Designing a nanobody against a Nitrospinaceae carrier domain

The chemical problem at this site was that greasy and acidic side chains lay side by side on a largely helical surface. A binder had to cover leucines and aromatic rings without leaving the neighbouring carboxylates stripped of water and short of partners.

The target was a carrier domain-containing protein from Nitrospinaceae, possibly a single domain of it: MPLPPFTDEDRERAKKLLKGFPEGTEDAYYKFRETGEIEALKVLIGGMLGFYLPSANENYMKVVGGDVDLQTVGIDSLGMTEMVFQVEELFDVSVADEDMAQVTTLDEISVYIKERLEKGDD

The starting binder was a nanobody of 118 residues: QVQLVESGGGLVQAGGSLRLSCAASGSLSSFRSMGWYRQAPGKERELVAAINIDGGSTYYADSVKGRFTISRDNAKNTVYLQMNSLKPEDTAVYYCAALPRGGSDSYWGQGTQVTVSS

Folding the sequences together gives this model.
């Protein structure tokens, strides 16, 4: 299933939304939009999650590992909710609150986003 | 350092309404999002509503959907929680929280008590 077209408008939106995130986060978004490779999406999501971890946060490496339950690494509900808002804007998708409750790891979030993009949901 | 001051709490009968206000000491544009948490005695603090400052997207917990509305007034640097059709189980201390653009640690208000009598 092909991904949606990656437009100049998408690039401008991503520049603004991803400003200030860890190095490599923005490039991972471009790589994912150009290639569809889930590993690039995992790098993007990992960078975004790393930004929202508490300031003394040795847990970043656990999150980037992909299978760690996000509730165990100290991301609070407001931070997690804001990340979902950003994902919705980056990919022009809607995330149901019930689906958020079912995806609790970086890997699960990444698979969820890719599946939503392949189905074409708004 | 940013300060958040809640107001509007109080005692209200079931079925009634209250509007909570959260005044920020600085511009709301310094935040990515703001939200309202609540904590009832003996329970964990839970996020009940949130708003993205730039885009205006909102989140509501299932227990409050259709009854609570979060909104903001950028000119007054204030976020509101309109609470309608209140139930005794809405009784809690309500806290305003703001997530800054430059970090991961939220700012918190001191809380305002909401008590809903049956």
């Amino acid at each position: 299933m092909p991904l949606p077209p990656f437009t100049d408008e998408d690039r401008e939106r991503a520049k603004k939304l991803l400003k200030g995130f860890p190095e490599g986060t923005e490039d991972a978004y471009y790589k994912f939009r150009e290639t569809g490779e889930i590993e690039a999406l995992k790098v993007l999501i990992g960078g975004m999650l790393g930004f929202y971890l508490p300031s003394a946060n040795e847990n970043y490496m656990k999150v980037v590992g992909g299978d760690v339950d996000l509730q165990t690494v100290g991301i609070d509900s407001l931070g997690m909710t804001e990340m979902v808002f950003q994902v919705e804007e980056l990919f022009d998708v809607s995330v149901a609150d019930e689906d958020m409750a079912q995806v609790t790891t970086l890997d699960e979030i990444s698979v969820y986003i890719k599946e939503r993009l392949e189905k074409g949901d708004d | 350092q940013v300060q958040l001051v809640e107001s509007g709490g109080g005692l209200v009968q079931a079925g009634g309404s209250l509007r909570l206000s959260c005044a920020a000491s600085g511009s709301l544009s310094s935040f990515r999002s703001m939200g309202w948490y609540r904590q009832a005695p003996g329970k964990e603090r839970e996020l009940v509503a949130a708003i993205n400052i730039d885009g205006g997207s909102t989140y509501y917990a299932d227990s409050v959907k259709g009854r609570f509305t979060i909104s903001r007034d950028n000119a007054k640097n204030t976020v509101y929680l309109q609470m309608n059709s209140l139930k005794p189980e809405d009784t809690a201390v309500y806290y305003c929280a703001a997530l800054p653009r430059g970090g991961s640690d939220s700012y918190w208000g001191q809380g305002t008590q909401v008590t809903v009598s049956s």

Residues are numbered sequentially along each chain, not by an antibody convention. Every structure, and every gain, loss or tie, was computed rather than measured.

At the outset, the binder's Arg32 lay against the target's Phe21, Phe51, Tyr52 and Glu82. Framework residues Tyr37 and Leu47 covered the target's Ser77 and Leu78, and CDR2 met its Phe85. Each variant was made from, and compared with, the best design so far, the incumbent. All substitutions were in the binder.

1. Carrying R32A, the binder formed a predicted interaction that roughly matched the incumbent's. This CDR1 position gave up the target's Phe21, Phe51 and Tyr52 and kept only Glu82, while the binder's Ala50 settled against Phe85. The arginine apparently contributed little on balance, and the starting design stayed.

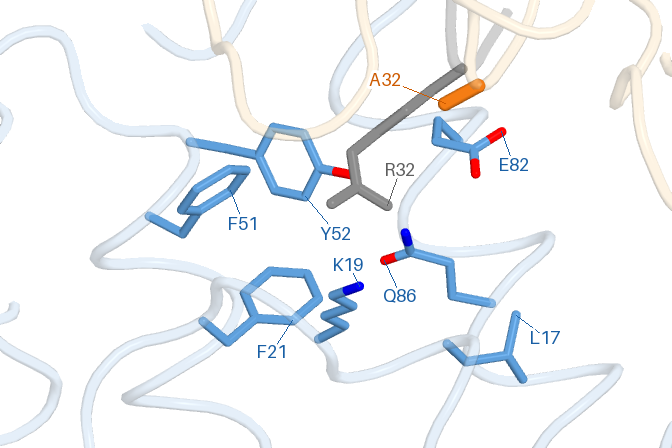
R32A near the target's Phe21, Phe51, Tyr52 and Glu82, with the old side chain gray, the new one orange and target residues blue. Each close-up shows one of several predicted models, with close polar atoms joined by dashes; some don't hold up in repeat predictions, and the text doesn't count them.

2. For A50I, the takeaway was that predicted binding deteriorated sharply. Ala50 in CDR2 had only grazed the target's Leu78, Thr81 and Phe85, and with isoleucine no reliable complex emerged. The surroundings were largely nonpolar, but probably too tight for a branched side chain.

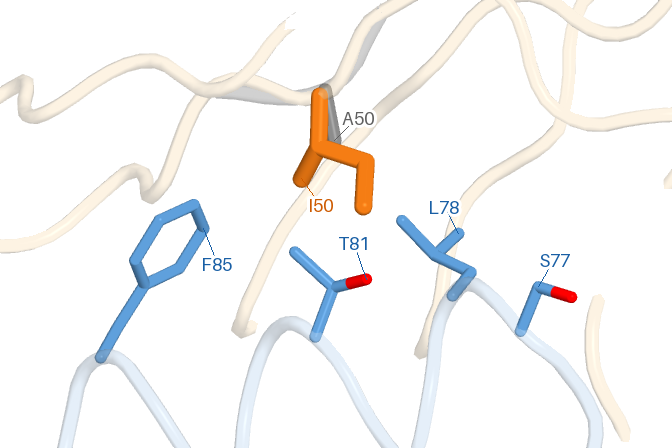
A50I laid onto the earlier pose, beside the target's Leu78, Thr81 and Phe85.

3. After R32Y, the modelled interface was plausibly more stable. Tyrosine rested on the target's Glu82 without keeping arginine's aromatic neighbours, and the binder's Tyr37 gained a hydrogen bond to Asp76. Since packing by the binder's Ser33 and Leu99 also diminished, the contacts did not readily explain the gain. This variant became the incumbent.

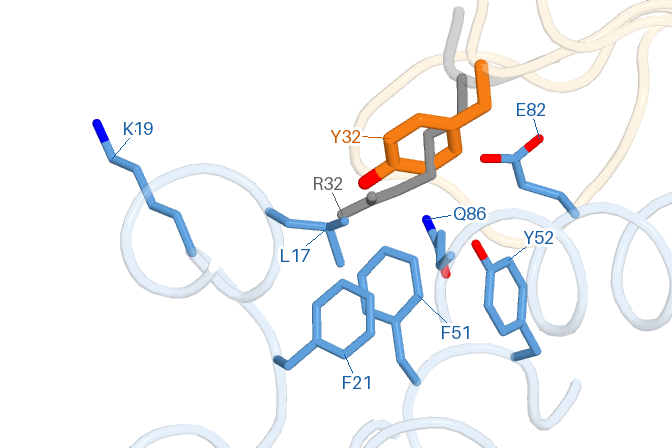
R32Y among the target's Phe21, Phe51, Tyr52 and Glu82.

4. With S33A+L99R+S104N+S106L, the binder was predicted to hold the target more strongly than the incumbent did. In CDR3, Leu99 had lain against the target's Leu78 and Glu82; arginine instead formed salt bridges with Asp76 and Glu82 and packed against Phe51 and Tyr52, a natural match for an acidic, aromatic patch. Asn104 exchanged serine's contact with Tyr52 for packing on Phe51 and Ala56 and a hydrogen bond to the Phe51 backbone, while Leu106 leaned on Asp76.

In CDR1, Ala33 traded a hydrogen bond to Glu82 for packing on Glu82 and Phe85. Tyr32 now lay against the target's Leu17, Glu82, Phe85, Gln86 and Glu89, hydrogen bonding to Glu89 and to the backbone of Phe85 and Gln86. The binder's Tyr37 and Asn52 lost their hydrogen bonds to Asp76 and Glu82, respectively. No substitution could claim the gain alone, and all four were carried forward.

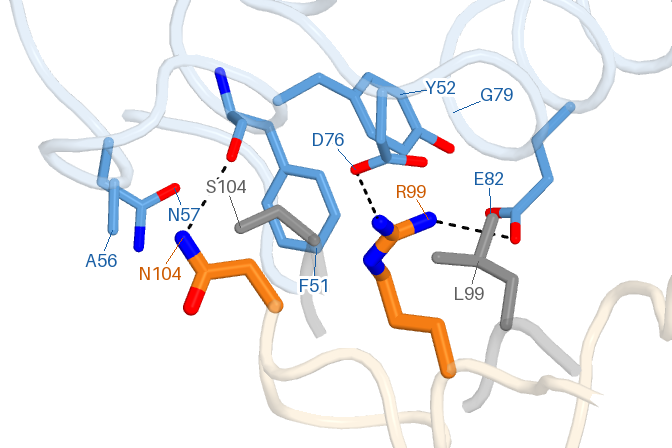
L99R and S104N with the target's Phe51, Tyr52, Ala56, Asp76 and Glu82.

5. The upshot of Y32S+D54G+G103T+N104H was a steep fall in predicted binding. Ser32 replaced tyrosine's broad footprint with a hydrogen bond to the target's Glu82, and His104 left Phe51 for Pro54. Positions 54 and 103 remained peripheral, so the losses at 32 and 104 were the likelier causes.

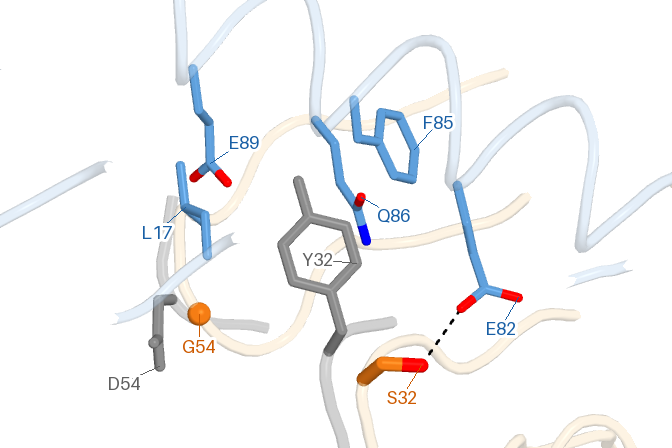
Y32S and D54G near the target's Leu17, Glu82, Phe85 and Glu89.

6. The interface after Y32R was predicted to be less stable. The restored arginine reached toward the target's Phe21, Phe51 and the Lys19 backbone, abandoning the helix that bears Phe85. The binder's Ala33 also lost Phe85, and Arg99 lost Phe51. Tyrosine's ring and hydroxyl seemed better suited to this position.

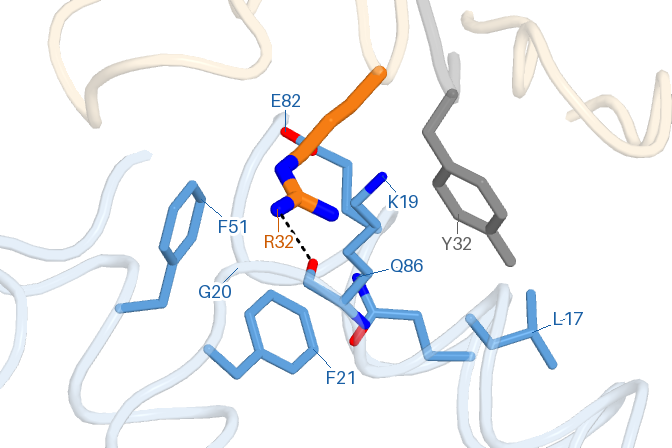
Y32R with the target's Leu17, Lys19, Phe21, Phe51 and Glu82.

7. Carrying A97V, the binder formed a weaker computed interaction than the incumbent. Valine, at the base of CDR3, only brushed the target's Leu78, as alanine had. Yet the binder's Tyr32 lost its packing on Leu17 and Glu89 and its bond to the Phe85 backbone, suggesting that the added bulk shifted the fit.

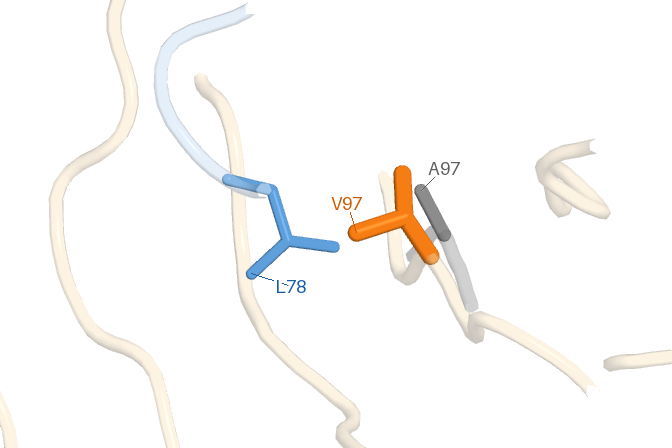
A97V beside the target's Leu78.

8. For Y32E+N52T+R99K+N104D, the message was that expected binding fell drastically. No dependable pose was found. The substitutions altered side chains that had gripped the target's Phe85 and Phe51 and bridged its Asp76 and Glu82. Adding carboxylates against an acidic surface may have hurt, although the effects could not be separated.

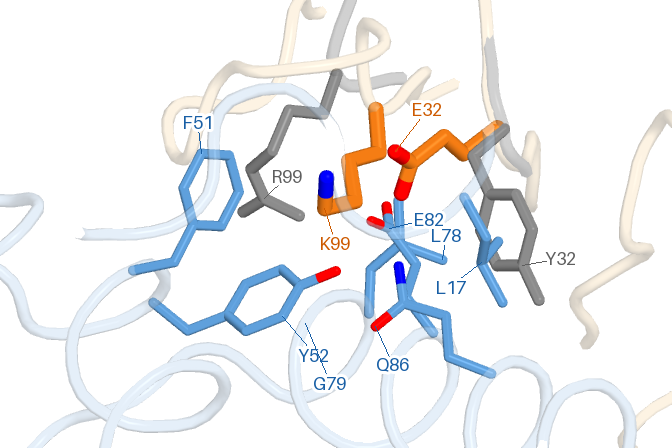
Y32E and R99K laid onto the earlier pose, near the target's Phe51, Tyr52, Glu82 and Gln86.

9. After Y32N+D54G+R99H+G103S, the modelled interface was far less stable. His99 packed against the target's Tyr52, Leu78 and Glu82 and hydrogen bonded to Asp76, but the salt bridges were gone, as expected of a shorter, mostly neutral side chain. Asn32 made only glancing contacts, and positions 54 and 103 stayed marginal. Weakening both 32 and 99 probably explained the drop.

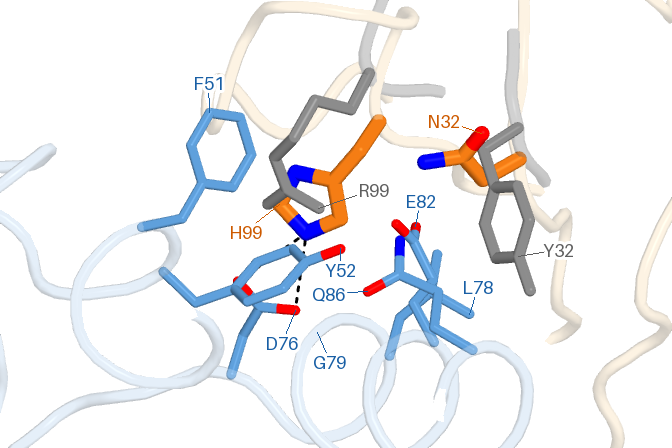
R99H and Y32N with the target's Tyr52, Asp76, Leu78, Glu82 and Gln86.

10. With Y32N+A33N+G103T+N104L, the predicted interaction was much weaker than the incumbent's. Asn32 found no lasting partner, whereas Asn33 kept alanine's contacts with the target's Glu82 and Phe85, and Thr103 scarcely reached Phe51. Leu104 packed on Phe51 and Tyr52, but its side chain could not hydrogen bond. Suspicion again fell on positions 32 and 104.

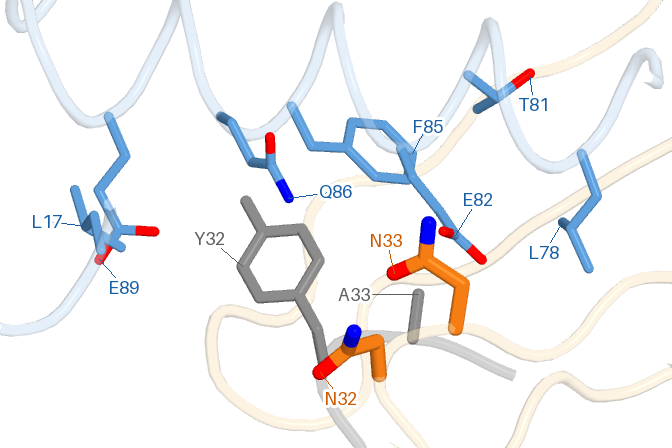
Y32N and A33N near the target's Leu17, Glu82, Phe85 and Glu89.

11. The takeaway for Y32G+S57A+Y59F+A97F was a severe decline in predicted binding. The variant had no convincing placement on the target. Glycine removed the ring at 32, and phenylalanine added bulk where even valine had been unfavorable. Either could have outweighed the hydroxyls lost from Ser57 and Tyr59, which had flanked the target's Phe85.

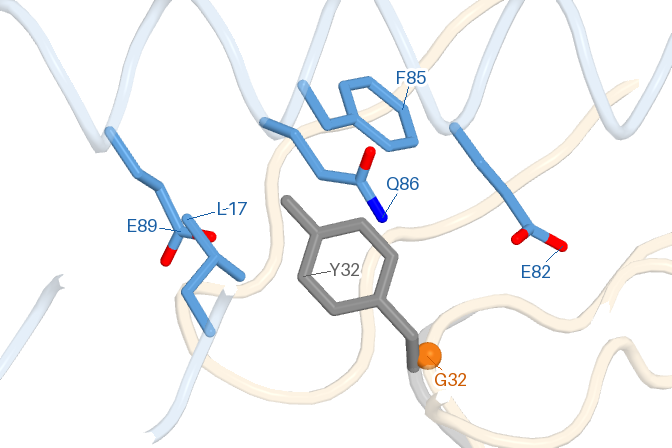
Y32G laid onto the earlier pose, near the target's Leu17, Phe85, Gln86 and Glu89.

12. Following G35L, the computed interface was much less stable. Gly35, at the end of CDR1, had lain just within reach of the target's Leu78, and leucine left no trustworthy pose. The absence of a side chain probably made room for Leu78, or for the binder's own packing.

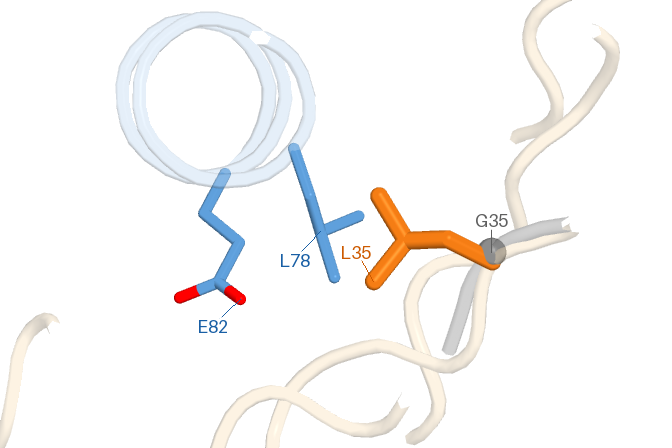
G35L laid onto the earlier pose, beside the target's Leu78 and Glu82.

13. Carrying R99I, the binder was expected to interact far more weakly than the incumbent. No reliable complex formed. Isoleucine could offer a nonpolar surface to the target's Phe51 and Tyr52, but nothing to replace the salt bridges with Asp76 and Glu82.

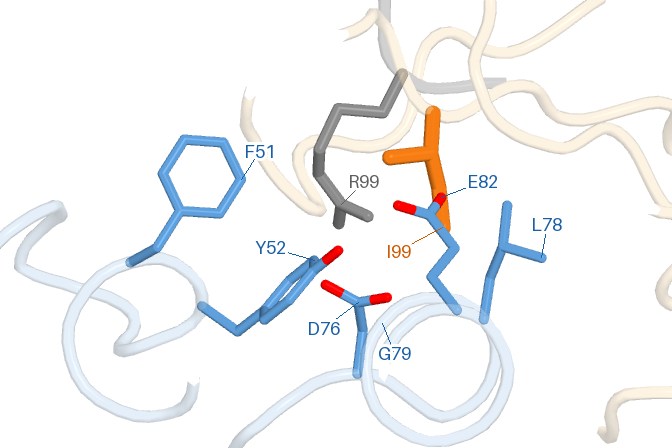
R99I laid onto the earlier pose, among the target's Phe51, Tyr52, Asp76 and Glu82.

14. For R99K, the upshot was that predicted binding worsened greatly. Lysine kept the positive charge, yet the pose was uncertain. Charge alone therefore seemed insufficient: arginine's longer reach and flat guanidinium were presumably needed to span the target's Asp76 and Glu82 beside the aromatic rings.

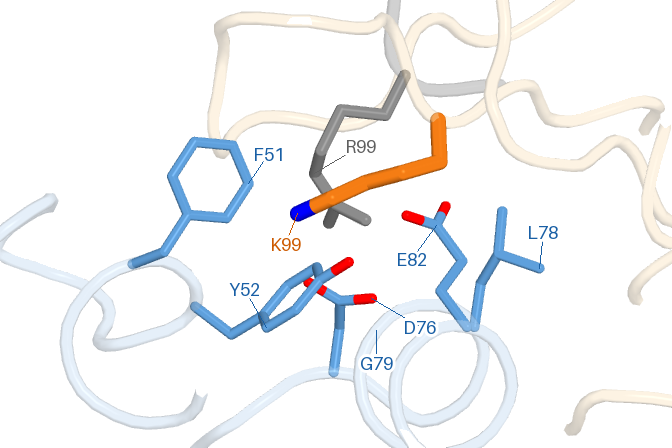
R99K laid onto the earlier pose, among the target's Phe51, Tyr52, Asp76 and Glu82.

15. The modelled interface after Y32K was plausibly less stable. Lysine packed on the target's Phe51 and formed no salt bridge with Glu82 or Glu89, while the binder's Ala33 lost Phe85. As with arginine, a positive charge apparently could not replace tyrosine's fit along the helix.

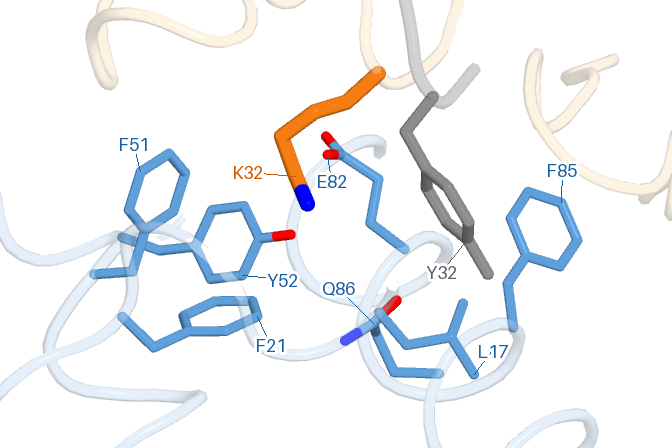
Y32K with the target's Leu17, Phe51, Glu82 and Phe85.

16. With N104Y, the binder's predicted interaction was weaker than the incumbent's. Tyrosine lay on the target's Leu53 and Pro54, giving up Ala56, Phe51 and the backbone hydrogen bond. This isolated change suggested that a compact amide served the position better than a large ring.

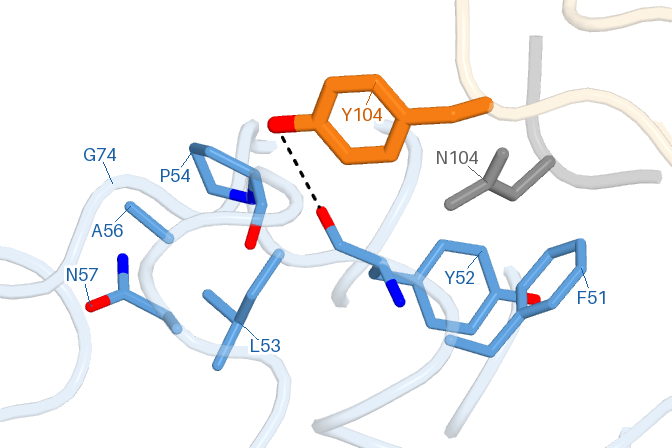
N104Y with the target's Phe51, Leu53, Pro54 and Ala56.

17. The message from N52W+T58F+Y59H+R99D was that computed binding deteriorated steeply. No credible pose remained. Aspartate put a negative charge where arginine had paired with the target's Asp76 and Glu82, a likely source of repulsion. The CDR2 substitutions may also have crowded the target's Phe85.

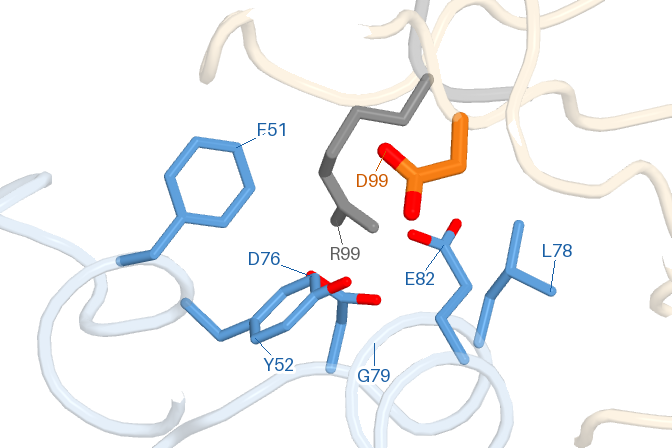
R99D laid onto the earlier pose, among the target's Phe51, Tyr52, Asp76 and Glu82.

18. After N52Y, the interface was predicted to be less stable. The new CDR2 tyrosine kept asparagine's contact with the target's Phe85 and added packing and a hydrogen bond with Glu89. However, the binder's Tyr32 lost its own packing on Glu89, so the rings may have competed for that spot.

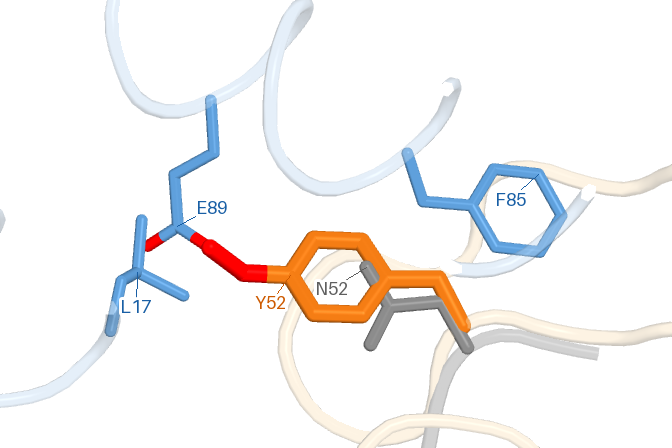
N52Y with the target's Leu17, Phe85 and Glu89.

The best design was variant 4, carrying R32Y+S33A+L99R+S104N+S106L. It was predicted to bind far better than the starting nanobody, with a confidently modelled interface.

Its sequence was: QVQLVESGGGLVQAGGSLRLSCAASGSLSSFYAMGWYRQAPGKERELVAAINIDGGSTYYADSVKGRFTISRDNAKNTVYLQMNSLKPEDTAVYYCAARPRGGNDLYWGQGTQVTVSS

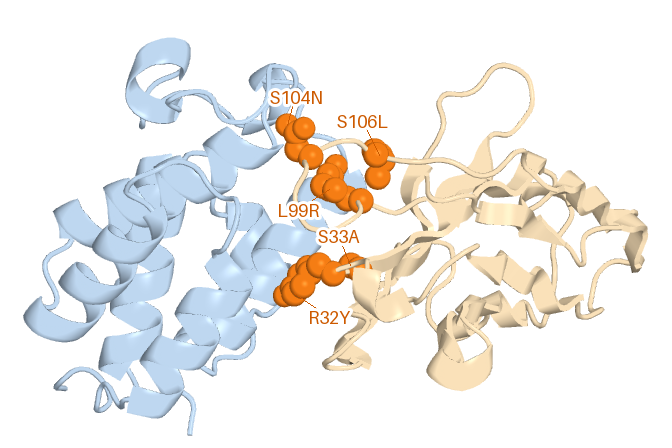
The final complex, with the target pale blue, the binder pale orange and side chains that differ from the start as orange spheres.

What did this target want from a binder? The predictions favored arginine at 99, pairing with the target's Asp76 and Glu82 beside Phe51 and Tyr52; tyrosine at 32, packing and hydrogen bonding along the Phe85 helix; and asparagine at 104, bonding to the Phe51 backbone. Around these, the binder's Ala33, Ala50, Asn52, Ser57 and Tyr59 enclosed Phe85, Tyr37 and Leu47 covered the Ser77 region, Leu106 met Asp76, and Lys65 paired with Asp97, though most were never tested alone.

The predictions argued against extra bulk at binder positions 35, 50 and 97, all near the target's Leu78, and against large rings at 52 or 104. They also disfavored trading Tyr32 for a basic residue, or Arg99 for anything tried in its place, even lysine.